Mutating a nanobody against a DUF2190 protein

The target was the DUF2190 domain-containing protein from Tistrella mobilis: MSMDLYHARNYASATALSHRQIVKWGAADYTVTGATAATDQSIGVVDYPHGSDAGGRVNVQLFGAGRVVYGGAVARGDPLCADAVGRAVKATPAAGARAWIIGYAEIAGVAGDEAPVFIQPQPFIGV

The binder, a nanobody numbered sequentially along its chain, began as: DVQLQASGGGSVQAGGSLRLSCVASQNIFDAIFTGWYRQVPGSQRERVALIRFVGISYAGSVEGRFTISRDNAKNSIYLQMNNLKPEDSAVYYCRAVYLGDYWGQGTQVTVSS

Predicted starting complex, target first:
């Protein structure tokens, strides 16, 4: 018998946030905001079904078995980064350039799909 | 900027129905969430119904009576309100959140007993 790993913390939301949105650190300590680009240092994924308004609070999953919403076509194994609204898309950094990924795709899918991902924020260098 | 135009309010007797509409000037598929709120004078605006990346949620007081929907082709969201009660009387506002947070001008709903 095994249990999926899960680690989440509660943060202030600097902006309105939706469940399953990829987030980065906000400008103030202990705050988060939406990640909007592959170059944003993504830290986790909102795990809060009701979402938040700006100035509210959210749970953010920082590590472990989680879920994202795809922003485009994704193949199994693709490194995933944030798109302009915090959905997960395939990271395609130029050679030597850095993207920040939330993890790797476990299943193929298309824009709008809610999909599993093992959340492990890390840099990803293009080749 | 995104502009939201809300409409469909009016006066009805208790037990009646109304359908609210909100047309956005941008593609609503790209919104982080969209929804409807309502406000009675002197009170804070309260959430009524939201569409998010995944799923739809309702305030407990309207669940089972109200239905939110959207039509991406028309850049519109709707609120079907059935079995209306006097306590549903309020100004109803649509909201869409992209990078910015945008509100419609509101539409009055009045339910008489």

Every structure and effect described here came from computer prediction, and none was confirmed by experiment.

We begin with I32L, in the binder's CDR1, and with it predicted binding worsened. Leucine only moves a branch of the side chain, but neither design could be placed reliably on the target, so no contact explained the loss. The starting design remained the reference, meaning the best so far.

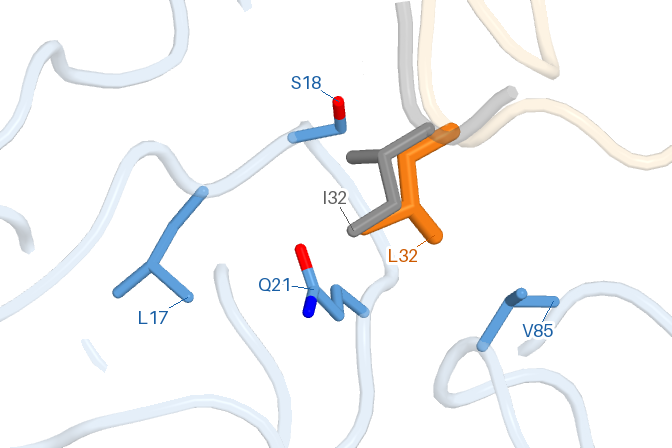
I32L is shown with target L17, S18, Q21 and V85, with the old side chain gray, the new one orange and the target's residues blue. Here and below, any dashes link polar atoms that lie close in one sampled model; the text counts only contacts that most of the models share.

In the F53Y mutant, modelled recognition of the target was poorer. This added a hydroxyl to a ring in CDR2, and again the complex was too uncertain to say why that mattered.

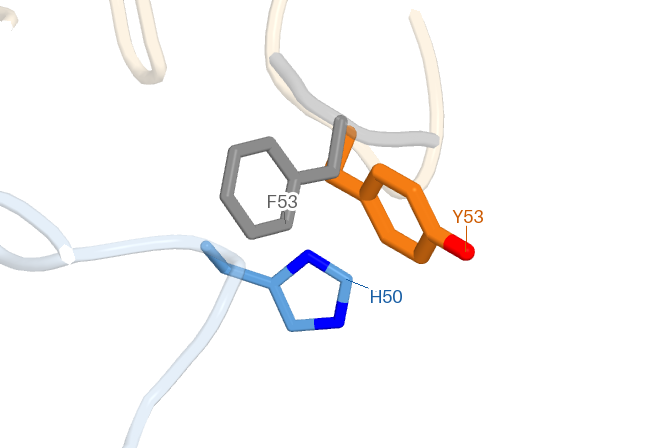
F53Y is shown with target H50, the old binder laid onto the new pose.

Pairing F33V in CDR1 with R95L in CDR3 seemed to hurt predicted binding. An aromatic ring and a positive charge disappeared together, and with the binder still unsettled, neither could be singled out.

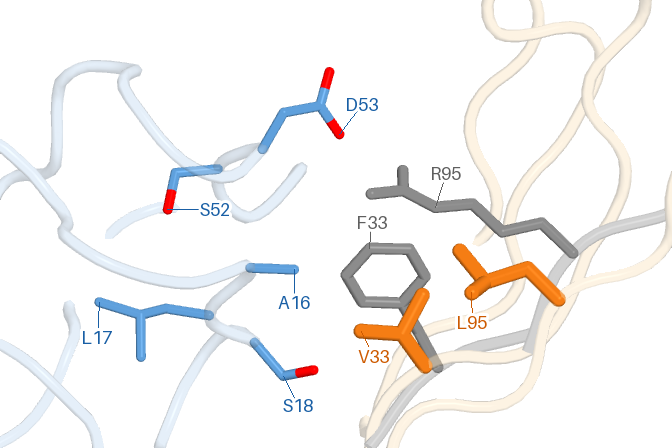
F33V and R95L appear with target A16, L17, S18, S52 and D53.

With F29Y in CDR1 and L50N in CDR2, computed binding worsened. Both made the binder more polar, but no dependable interface emerged to interpret.

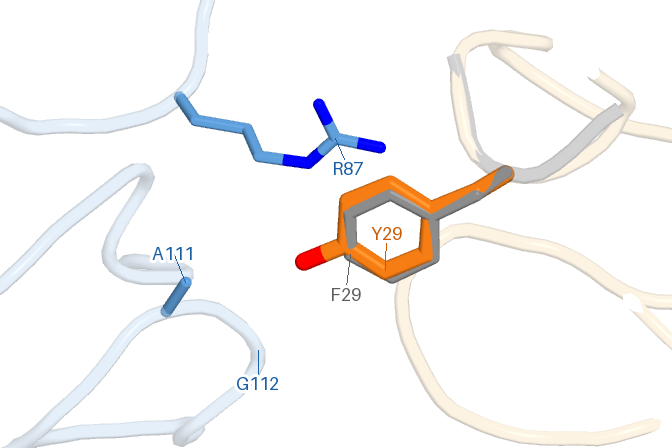
F29Y appears with target R87, A111 and G112.

In the mutant combining S57D and Y98R, predicted recognition was better, and the binder now took up a well-defined position. Its D57, in CDR2, made no consistent contact, while R98, in CDR3, lay against target V85. Arginine's hydrocarbon stem can cover a valine while leaving its charge in water, which may have helped, although neither mutation was tried alone. Both entered the reference.

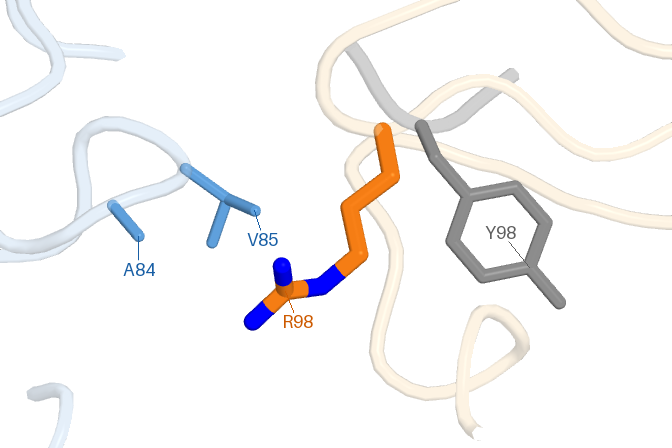
Y98R is shown with target A84 and V85.

Next, I32P appeared to hurt predicted binding badly. The binder's I32 had rested against target S18 and Q21, and with proline the placement became uncertain. Proline restricts the backbone and lacks an amide hydrogen, so it may have distorted CDR1.

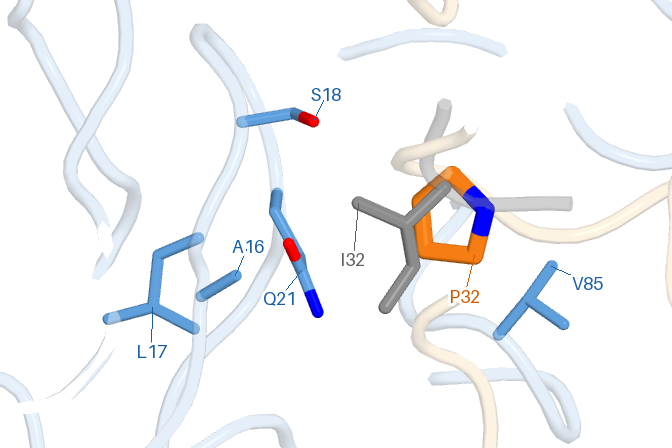
I32P is shown with target A16, L17, S18, Q21 and V85.

Modelled binding with I32L and R98I worsened sharply. The binder's I32 had met target S18 and Q21, its R98 had met V85, and the mutant had no reliable placement. Leucine had already fared poorly at position 32, but either mutation could have contributed.

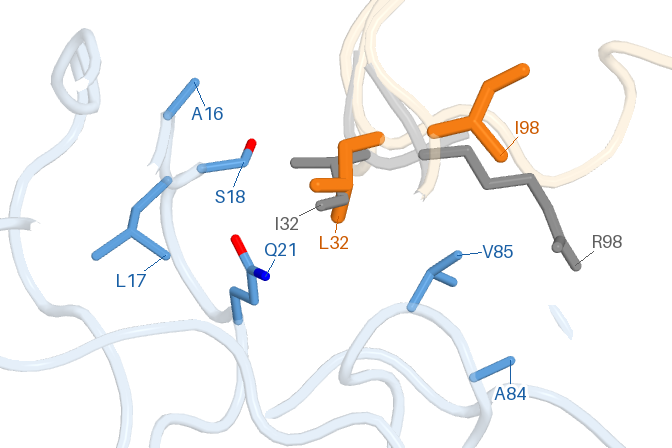
I32L and R98I appear with target residues including S18, Q21, A84 and V85.

In the R95K mutant, computed recognition was poorer. The binder's R95 had formed a salt bridge with target D53, whereas lysine left the complex ill-defined. Since the charge was kept, the likely difference was arginine's longer reach and its flat guanidinium group, which can offer a carboxylate paired hydrogen bonds.

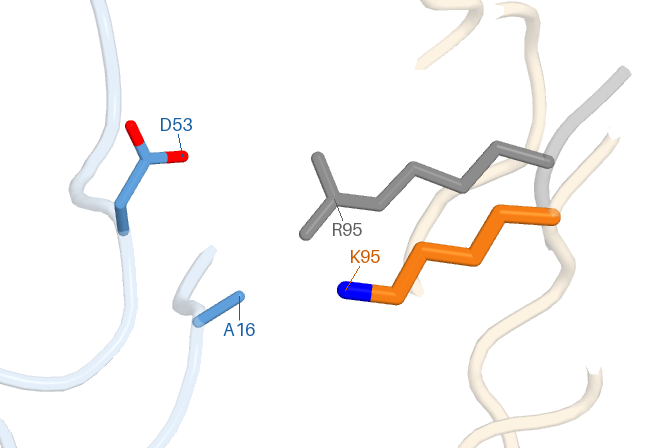
R95K is shown with target A16 and D53.

Together, F33V and R52T seemed to do great harm to predicted binding. The binder's F33 had leaned on target A16, and its R52, in CDR2, had hydrogen bonded to the backbone of target H50. Both replacements may have been too short for those jobs, though the mutant's position was too doubtful to tell.

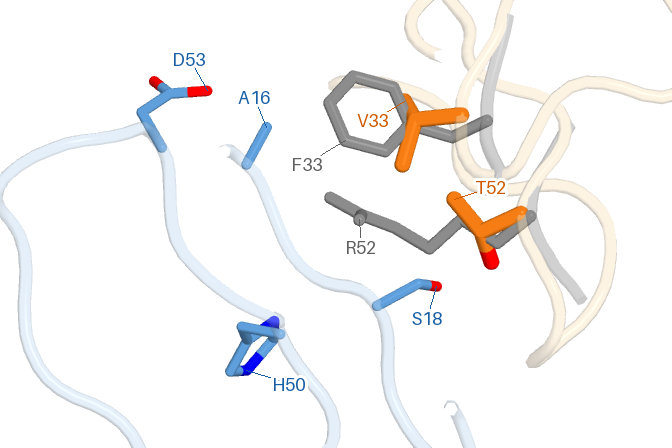
F33V and R52T appear with target A16, S18, H50 and D53, the mutant laid onto the earlier design's pose.

With F53H and R98I, expected binding fell steeply, and no clear arrangement remained. The binder's F53 had spread across target R20, Q21, V69, V85, G86 and R87. A more polar histidine might suit that partly hydrophobic patch less well, but R98, which also touched target V85, was replaced at the same time.

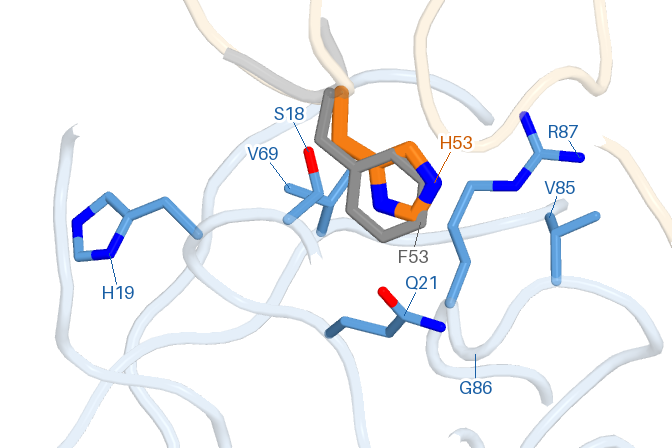
F53H is shown with target residues including Q21, V69, V85 and R87.

In the D30W mutant, predicted recognition was far poorer. The binder's D30, in CDR1, had made a salt bridge with target R87. Tryptophan removed the negative charge and added considerable bulk, and either could explain why the binder no longer settled into place.

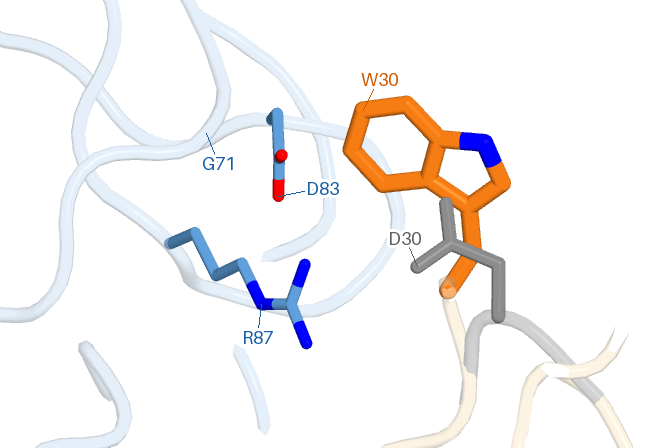
D30W appears with target G71, D83 and R87.

The combination of R52N and R95Y looked very damaging to modelled binding. These binder arginines had held the backbone of target H50 and the carboxylate of target D53, respectively. Asparagine is shorter and tyrosine is uncharged, so plausibly both links suffered, and the complex became uncertain.

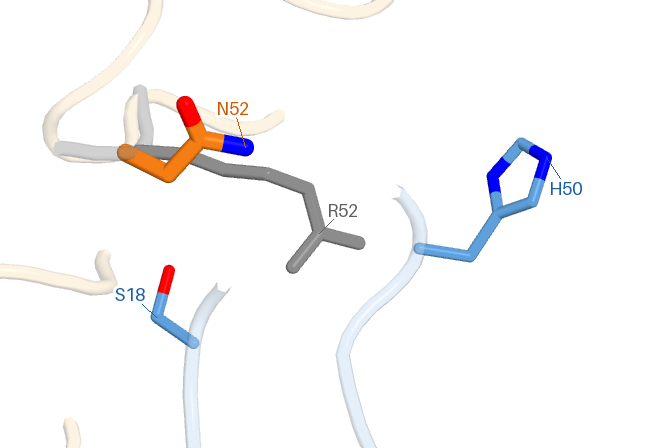
R52N is shown with target S18 and H50, the mutant laid onto the earlier design's pose.

With I32V and F53L, predicted binding improved greatly. The binder's V32 kept isoleucine's contacts with target S18 and Q21 and added V85. Its L53 covered a narrower patch than phenylalanine had, keeping target Q21 and R87, gaining S18 and giving up R20, V69, V85 and G86. Smaller hydrophobic side chains may have let the two loops sit more snugly, though the credit could not be divided. This pair was carried into the reference.

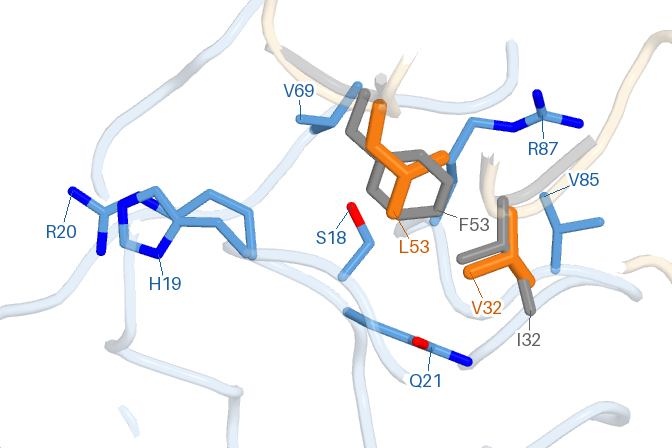
I32V and F53L appear with target residues including S18, Q21, V85 and R87.

In the V54L mutant, computed recognition was poorer. The binder's V54, in CDR2, had lain against target R20 and E114, and leucine kept both while also reaching V69. The contacts alone did not explain the loss, but they showed that touching more of the target need not mean fitting it better.

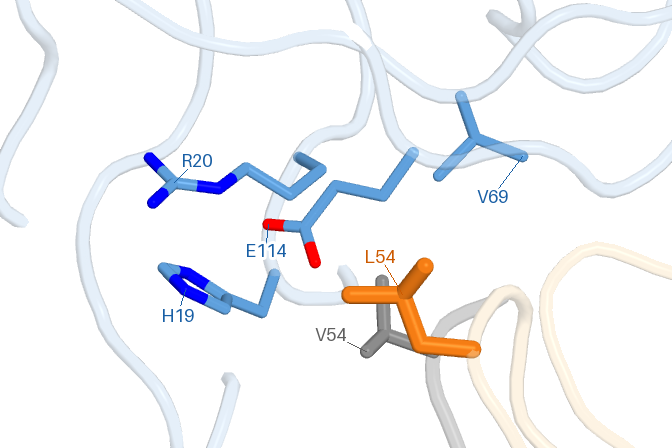
V54L is shown with target H19, R20, V69 and E114.

R98M seemed to hurt predicted binding severely. In the reference, the binder's R98 rested on target V85 but also sat near the positive charge of target R87. Methionine removed that possible repulsion and kept a long, flexible chain, yet the binder lost its defined position. This suggested that arginine supplied something beyond hydrophobic contact.

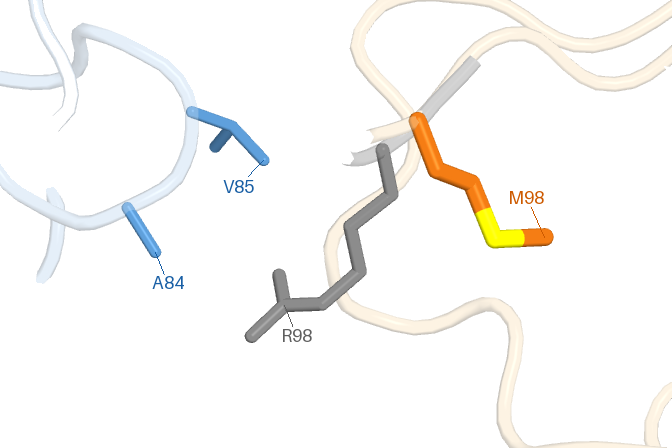
R98M appears with target A84 and V85.

Modelled binding with R52T alone worsened greatly, and the placement became unreliable. The binder's R52 only grazed target S18 and H50 in this reference, so its contacts did not account for so large an effect. Its earlier hydrogen bond to the H50 backbone hinted that reach mattered.

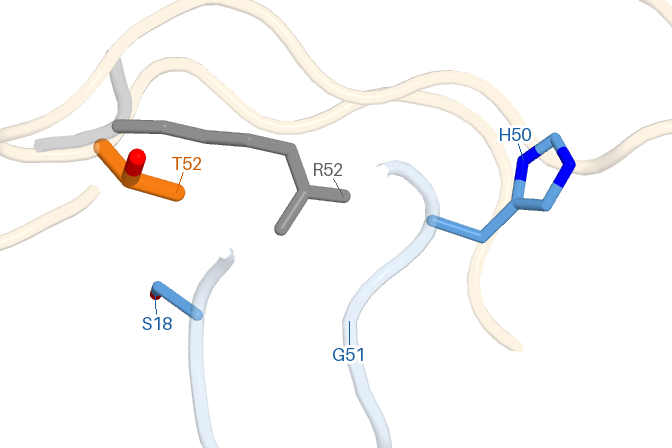
R52T is shown with target S18, H50 and G51.

In the mutant carrying L99V and D101T, both in CDR3, predicted recognition was poorer. The binder's L99 had pressed against target T36, while the shorter valine merely brushed target A84. Position 101 made no consistent contact before or after. Losing the T36 contact was the simpler explanation, although removing the aspartate could have acted indirectly.

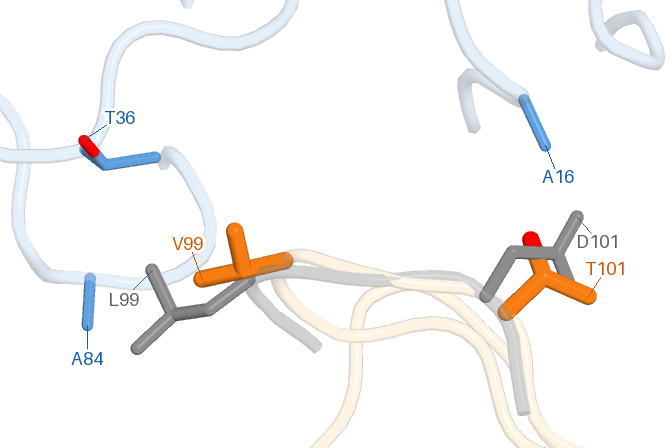
L99V and D101T appear with target A16, T36 and A84.

F33L seemed to help predicted binding. Where the binder's phenylalanine had leaned on target A16, leucine only skimmed A16 and S18, and the neighboring binder residue V32 stopped packing against target S18. These lighter contacts did not explain the gain, though removing a rigid ring may have eased the fit of CDR1. The reference now included F33L.

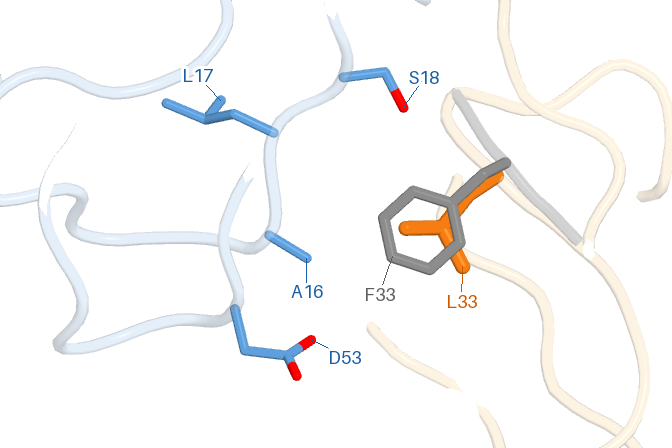
F33L is shown with target A16, L17, S18 and D53.

With L33A, computed binding worsened greatly. The binder's L33 had only light contact with target A16 and S18, yet cutting it back to a methyl group left no dependable complex. Perhaps some bulk was needed here to support the loop.

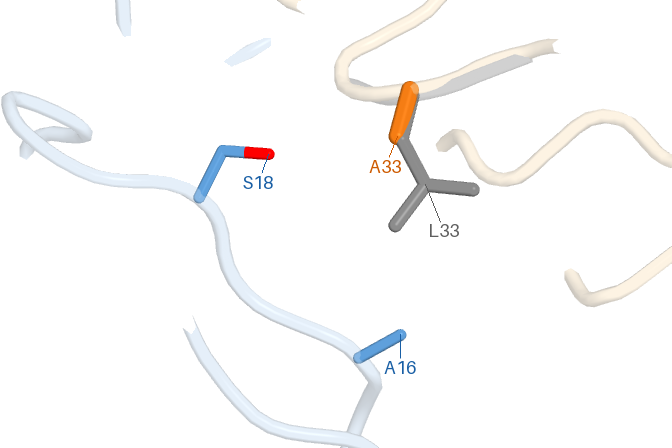
L33A appears with target A16 and S18, the mutant laid onto the earlier design's pose.

The best design overall therefore carried I32V, F33L, F53L, S57D and Y98R, and was predicted to bind far better than the starting nanobody. Its sequence was: DVQLQASGGGSVQAGGSLRLSCVASQNIFDAVLTGWYRQVPGSQRERVALIRLVGIDYAGSVEGRFTISRDNAKNSIYLQMNNLKPEDSAVYYCRAVRLGDYWGQGTQVTVSS

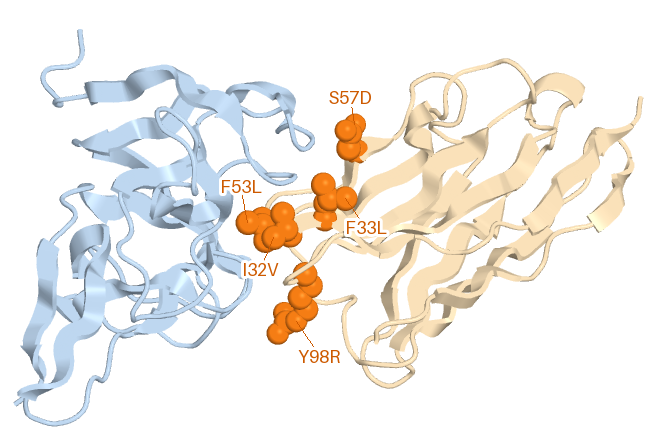
The whole final complex is shown with the target pale blue, the binder pale orange and the side chains that differ from the start as orange spheres.

So what did this target want from a binder? The predictions favored a few polar anchors: an aspartate at binder position 30 to pair with target R87, an arginine at 95 to pair with target D53, and an arginine at 52, which in the final complex again hydrogen bonded to the backbone of target H50. They also favored arginine at 98, lying against target V85.

Around those anchors, they favored aliphatic side chains of modest size. The binder's V32 nestled against target L17, Q21 and V85 and made a backbone hydrogen bond to S18. Its L53 met target S18 and Q21, its V54 met R20 and E114, its V97 met A16, and its L99 met T36. At binder position 33, leucine did better than either phenylalanine or alanine.

The predictions argued against replacing those arginines, even with lysine at 95 or methionine at 98, and against tryptophan at 30, proline or leucine at 32, and leucine at 54. Overall, they favored keeping the charged anchors and matching each hydrophobic side chain to its space, even when that meant touching less of the target.